Scientist: The target is the DUF2004 domain-containing protein from the Chryseobacterium group.

Target sequence: MKIIYYLFLILMLASCSKNSSQPKNDSSMKYFETLNFKNLTDSYISKDINIDGNKISIDLNFENNQPTTKELKNLNQFLDKLSKTVETNDSRIKSEFKSPNENSVKDYITHHLSEISTDELQHLIDVKDKSKTDEVRLLEKLRLKRIGIYPQDNNQYSVFDYTIGEELTQYLIVILTDKEGKIIDITMES

Starting minibinder: SEKEEMIEKLIKVLEEFEKEAEGDPELVKKVSKLAIEVIREGDLEDLEKAYKYVRRQLPRAKS

All structures and binding effects here are computed predictions, not experimental measurements.

What does the binder swap R55H do?

Colleague: It ranks far lower than the start. In binder helix 3, R55 lies against target Y150 and forms a salt bridge with target D153. Histidine keeps the Y150 contact but loses the bridge, plausibly because it is shorter and mostly neutral. Binder K52 also loses its bridge to D153, and binder R56 its backbone hydrogen bond to target R146.

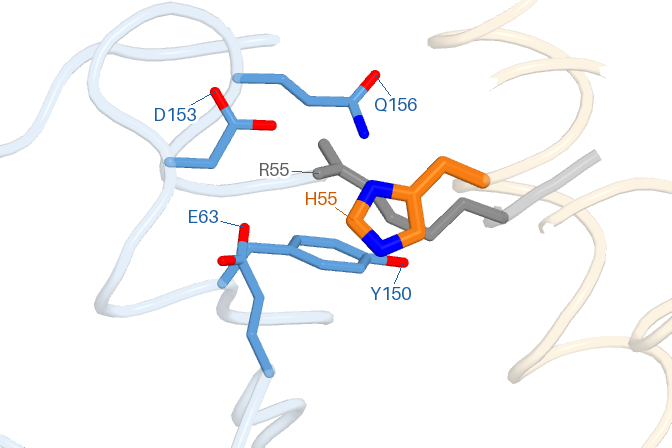
R55H, with the old side chain gray, the new one orange, and target E63, Y150, D153 and Q156 blue. In every panel, a dashed line is a polar contact in that particular model; some don't hold up in repeat predictions, and the text doesn't count them.

Scientist: How about E8K+K52R?

Colleague: That ranks about level with the start, which remains the best design so far. Binder position 8, in helix 1, has no lasting target contact either way. In helix 3, arginine preserves lysine's positive charge, its salt bridge with target D153 and its contact with target Q156.

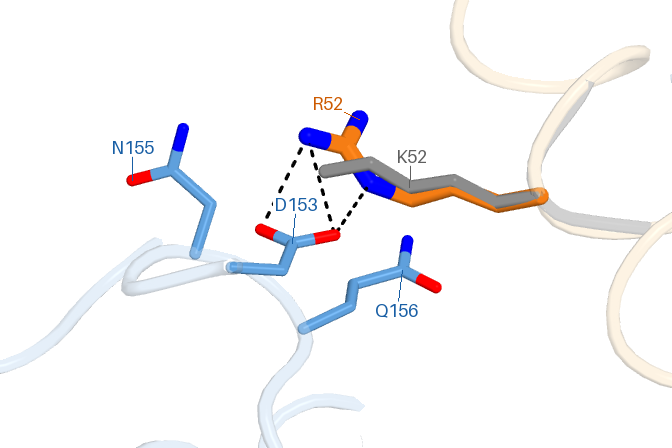
K52R beside target D153, N155 and Q156, with the old binder overlaid on the new pose.

Scientist: And K30S+Y53K?

Colleague: This mutant ranks lower. Binder K30, in helix 2, hydrogen-bonds to target S190, and binder Y53, in helix 3, bonds to that residue's backbone. Neither replacement holds a steady contact, and this pair alone cannot show which loss matters.

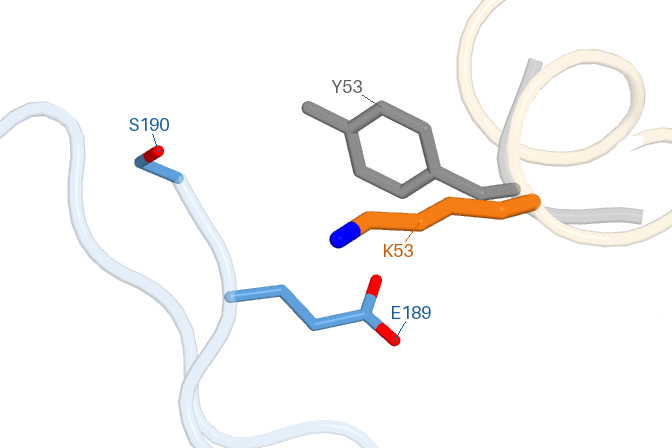
Y53K near target E189 and S190.

Scientist: What happens with K52H?

Colleague: It ranks much lower, and the binder sits differently. Instead of meeting target D153 and Q156, position 52 now rests against target L172 and S190, hydrogen-bonding to the S190 backbone. These new contacts apparently do not make up for the original arrangement.

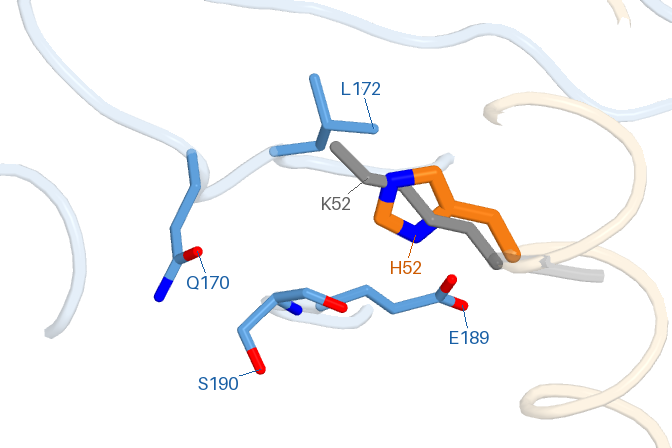
K52H near target L172, E189 and S190, with the old binder overlaid on the new pose.

Scientist: What about K52L+R56M?

Colleague: The pair ranks far lower, with no reliable placement on the target. In the start, binder R56 reaches from helix 3 across target V159 and L176, hydrogen-bonds to target Q156 and pairs with target E189. Both swaps replace a salt-bridging side chain with a hydrophobic one, so either could be responsible.

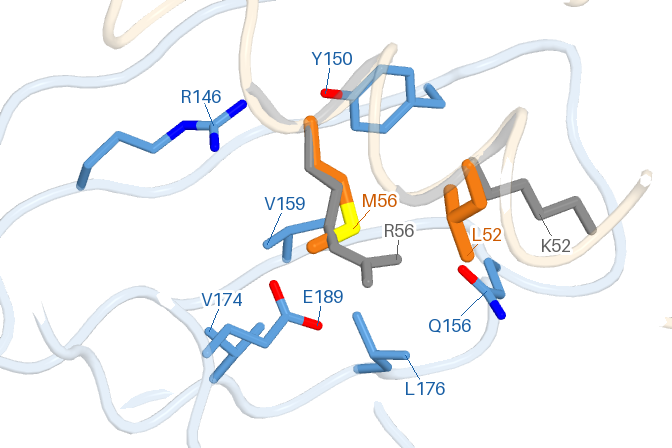
K52L+R56M overlaid on the earlier pose, near target Q156, V159, L176 and E189.

Scientist: How does R55Y fare?

Colleague: Its rank is far lower, and its position on the target is uncertain. Tyrosine could in principle lie against target Y150, but it lacks the positive charge that arginine offers target D153.

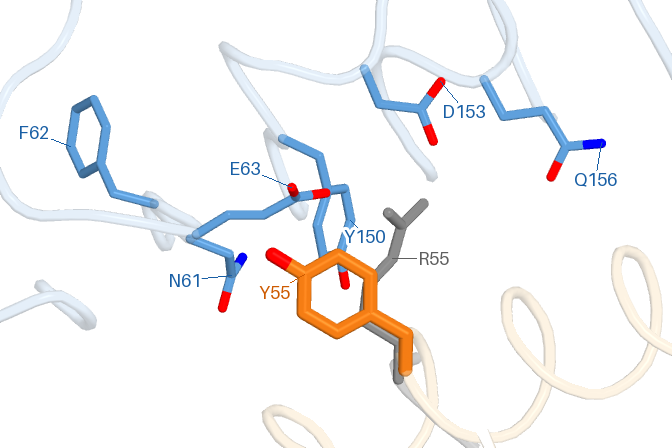
R55Y among target N61, E63, Y150 and D153.

Scientist: And E41S+R55N?

Colleague: That also ranks much lower, without a dependable pose. Binder E41, in helix 2, has no steady target contact to lose. Given the other swaps at 55, the short, neutral asparagine is the likelier cause, though it is not tested alone.

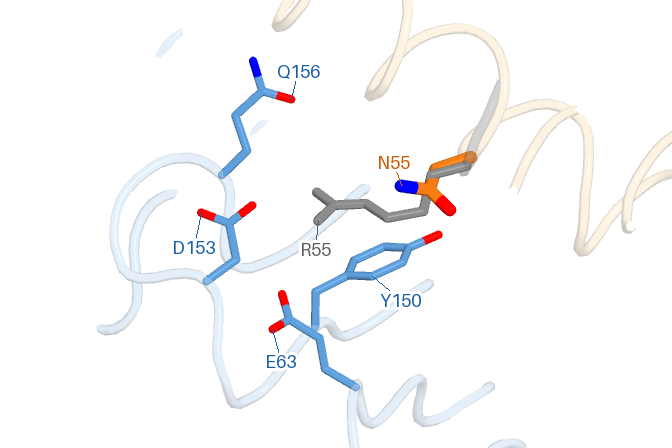
R55N overlaid on the earlier pose, near target E63, Y150 and D153.

Scientist: What comes of K30S+R60Y?

Colleague: It ranks far lower, and the pose changes. Binder R60, in helix 3, bridges to target D161 and E189 and leans on target L172, despite the like charge of target R146 nearby. Tyrosine keeps the L172 contact and hydrogen-bonds to D161, but cannot form salt bridges. Binder position 30 also loses its bond to target S190.

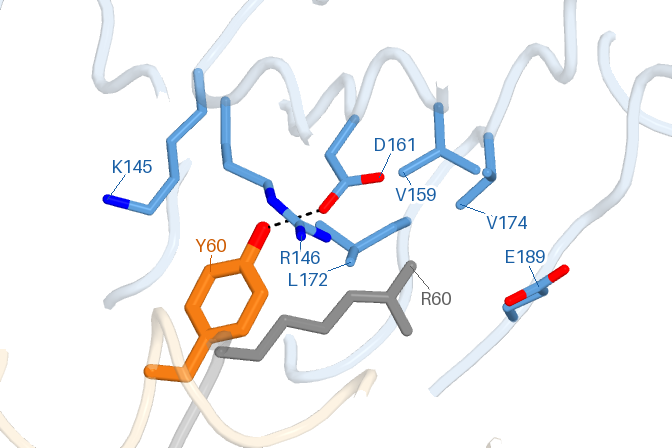
R60Y among target R146, D161, L172 and E189.

Scientist: What about K30T+R60N?

Colleague: Again the mutant ranks much lower, and its placement is too uncertain to read contacts from. It removes the lysine that bonds to target S190 and the arginine that pairs with target D161 and E189. Their effects cannot be separated here.

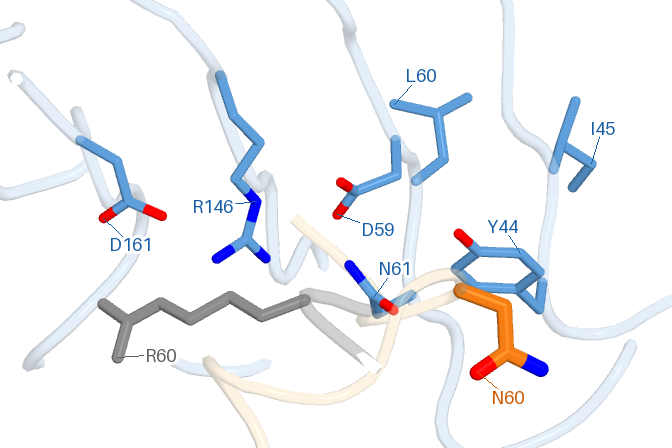
R60N overlaid on the earlier pose, with target Y44, D59, R146 and D161.

Scientist: And R60Q alone?

Colleague: Far lower in rank, with no trustworthy pose, so changing this position is enough by itself. Glutamine is polar and fairly long but neutral, which suggests that the acidic target pair D161 and E189 favors arginine's charge and reach.

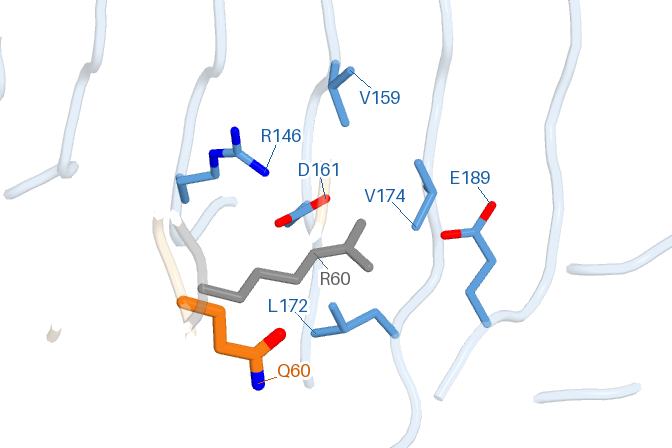
R60Q overlaid on the earlier pose, near target D161, L172 and E189.

Scientist: How does K30E+P59A do?

Colleague: Its rank is essentially unchanged, so neither swap is kept. Binder E30 only grazes target S190. In helix 3, binder P59 rests against target Y44, D59 and R146, whereas the smaller alanine just brushes that patch. Binder R55 trades target D153 for a salt bridge with target E63 and a hydrogen bond to the backbone of target N61, while binder R56 loses its backbone bond to R146. Gains and losses may roughly cancel.

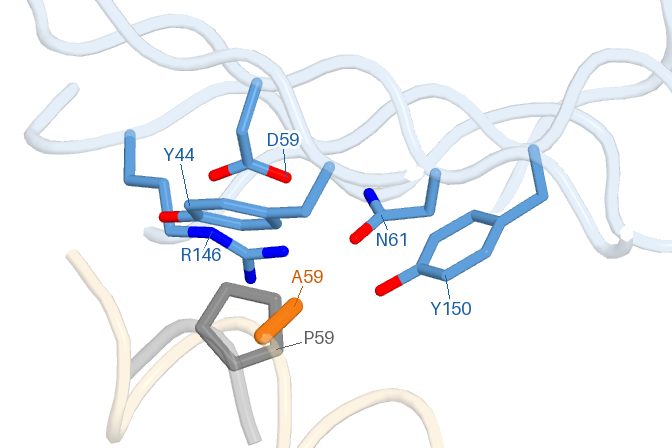
P59A beside target Y44, D59, N61, R146 and Y150.

Scientist: What does R60E do?

Colleague: It ranks far lower and cannot be placed reliably. Glutamate puts a negative charge where arginine faces target D161 and E189, probably turning attraction into repulsion.

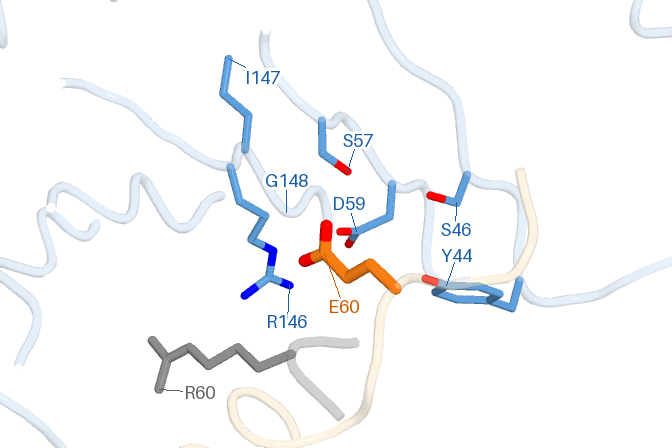
R60E overlaid on the earlier pose, with target Y44, S57, D59 and R146.

Scientist: And Y53N+R60Y?

Colleague: This pair ranks much lower, with an uncertain pose. It gives up both the tyrosine that bonds to the backbone of target S190 and the arginine that serves target D161 and E189. Both losses may contribute.

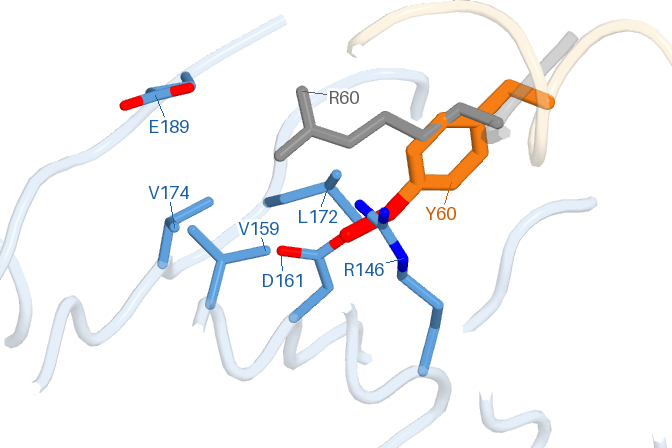
R60Y with target R146, D161, L172 and E189.

Scientist: What about R56W+K62R?

Colleague: The mutant ranks far lower, and no convincing pose emerges. Binder K62, in helix 3, lies against target Y44, and arginine is a conservative replacement. I suspect the bulky, neutral tryptophan at 56, which cannot form the salt bridge with target E189, but neither swap is isolated.

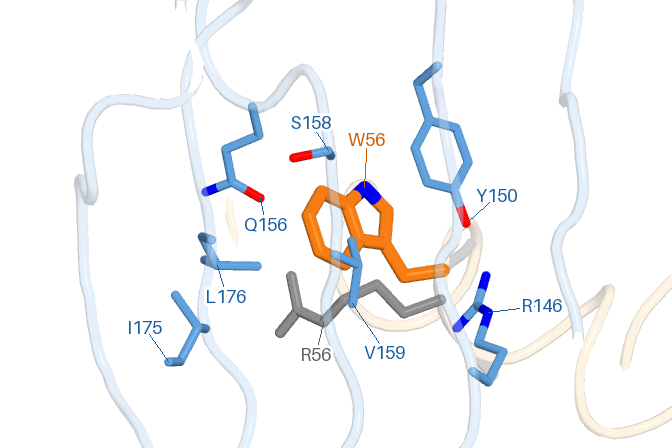
R56W overlaid on the earlier pose, near target R146, Q156, V159 and L176.

Scientist: How does Y53K fare on its own?

Colleague: It ranks lower, as it does alongside K30S. The hydrogen bond to the backbone of target S190 disappears, and lysine finds no lasting contact. Tyrosine's rigid ring may hold a hydrogen-bond donor in place better than a flexible chain does.

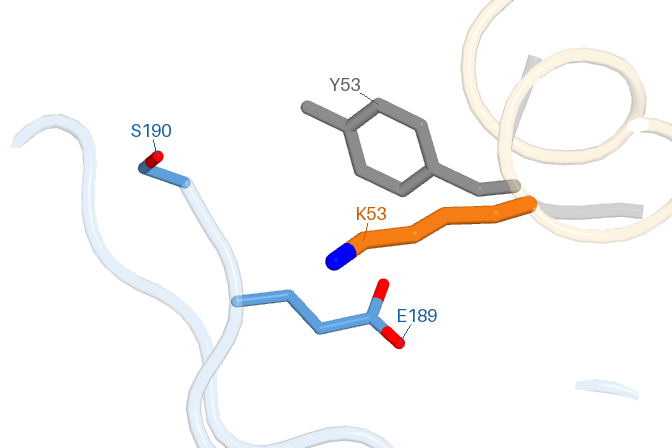
Y53K beside target E189 and S190.

Scientist: And L27K?

Colleague: This one ranks higher and becomes the best design so far. Binder L27, in helix 2, has no steady target contact, and lysine only skims target S190. So slight a contact does not explain the gain.

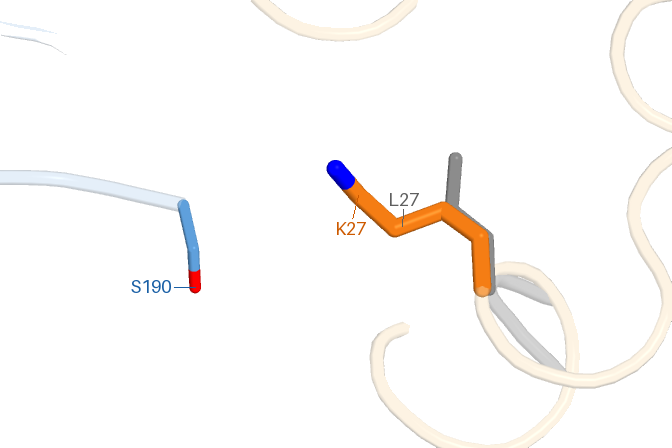
L27K near target S190.

Scientist: On that background, what does K52Q+P59A do?

Colleague: It ranks higher than L27K alone, and both swaps are kept. Binder Q52 gives up the salt bridge with target D153 but stays against target Q156, adding a backbone hydrogen bond to it. Binder A59 lightly touches the patch around target Y44. Binder R55 again leaves D153 for target E63 and the backbone of target N61, and binder K9, in helix 1, also gains a bridge to E63. R55 shifts in both mutants carrying P59A, so alanine may permit that move, but neither swap can take sole credit for the rank.

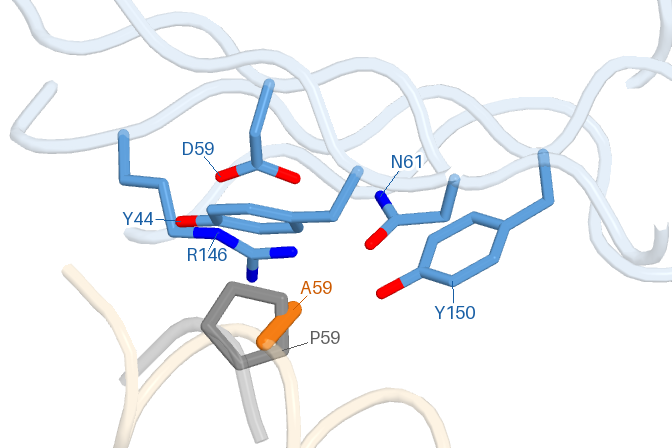
P59A among target Y44, D59, N61, R146 and Y150.

Scientist: Which design is best overall?

Colleague: The one carrying L27K+K52Q+P59A, which ranks far higher than the start and has a confidently predicted interface.

Its sequence: SEKEEMIEKLIKVLEEFEKEAEGDPEKVKKVSKLAIEVIREGDLEDLEKAYQYVRRQLARAKS

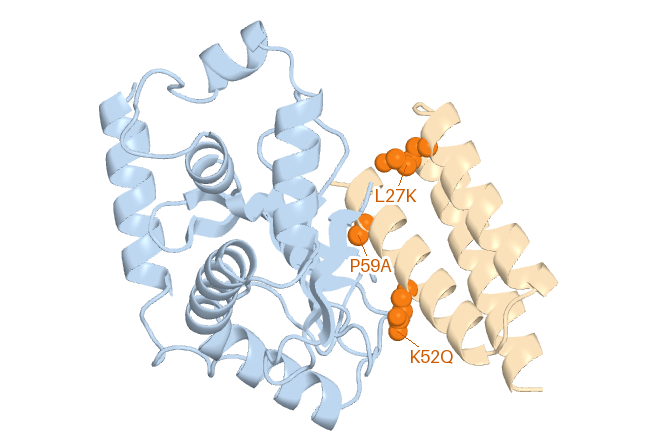
The whole final complex, with the target pale blue, the binder pale orange, and the side chains changed by L27K+K52Q+P59A as orange spheres.

Scientist: What does this target want from a binder?

Colleague: The predictions favor a helix 3 that presents long, positive side chains to the target's acidic residues. Binder R55 pairs with target E63 and lies on Y150, binder R56 pairs with target E189 and lies on V159, and binder R60 pairs with target D161 and E189 beside L172. Arginine probably suits these sites because it supplies both charge and a surface for packing.

Around that core, they favor tyrosine at binder 53, which joins binder K30 and Q57 in hydrogen-bonding to target S190. They also favor lysine at binder 27, and glutamine at 52 together with alanine at 59, so position 52 need not always be charged. They argue against histidine at 52, lysine at 53 and, above all, trading the core arginines for neutral or acidic residues, although the evidence at 56 comes only from paired swaps.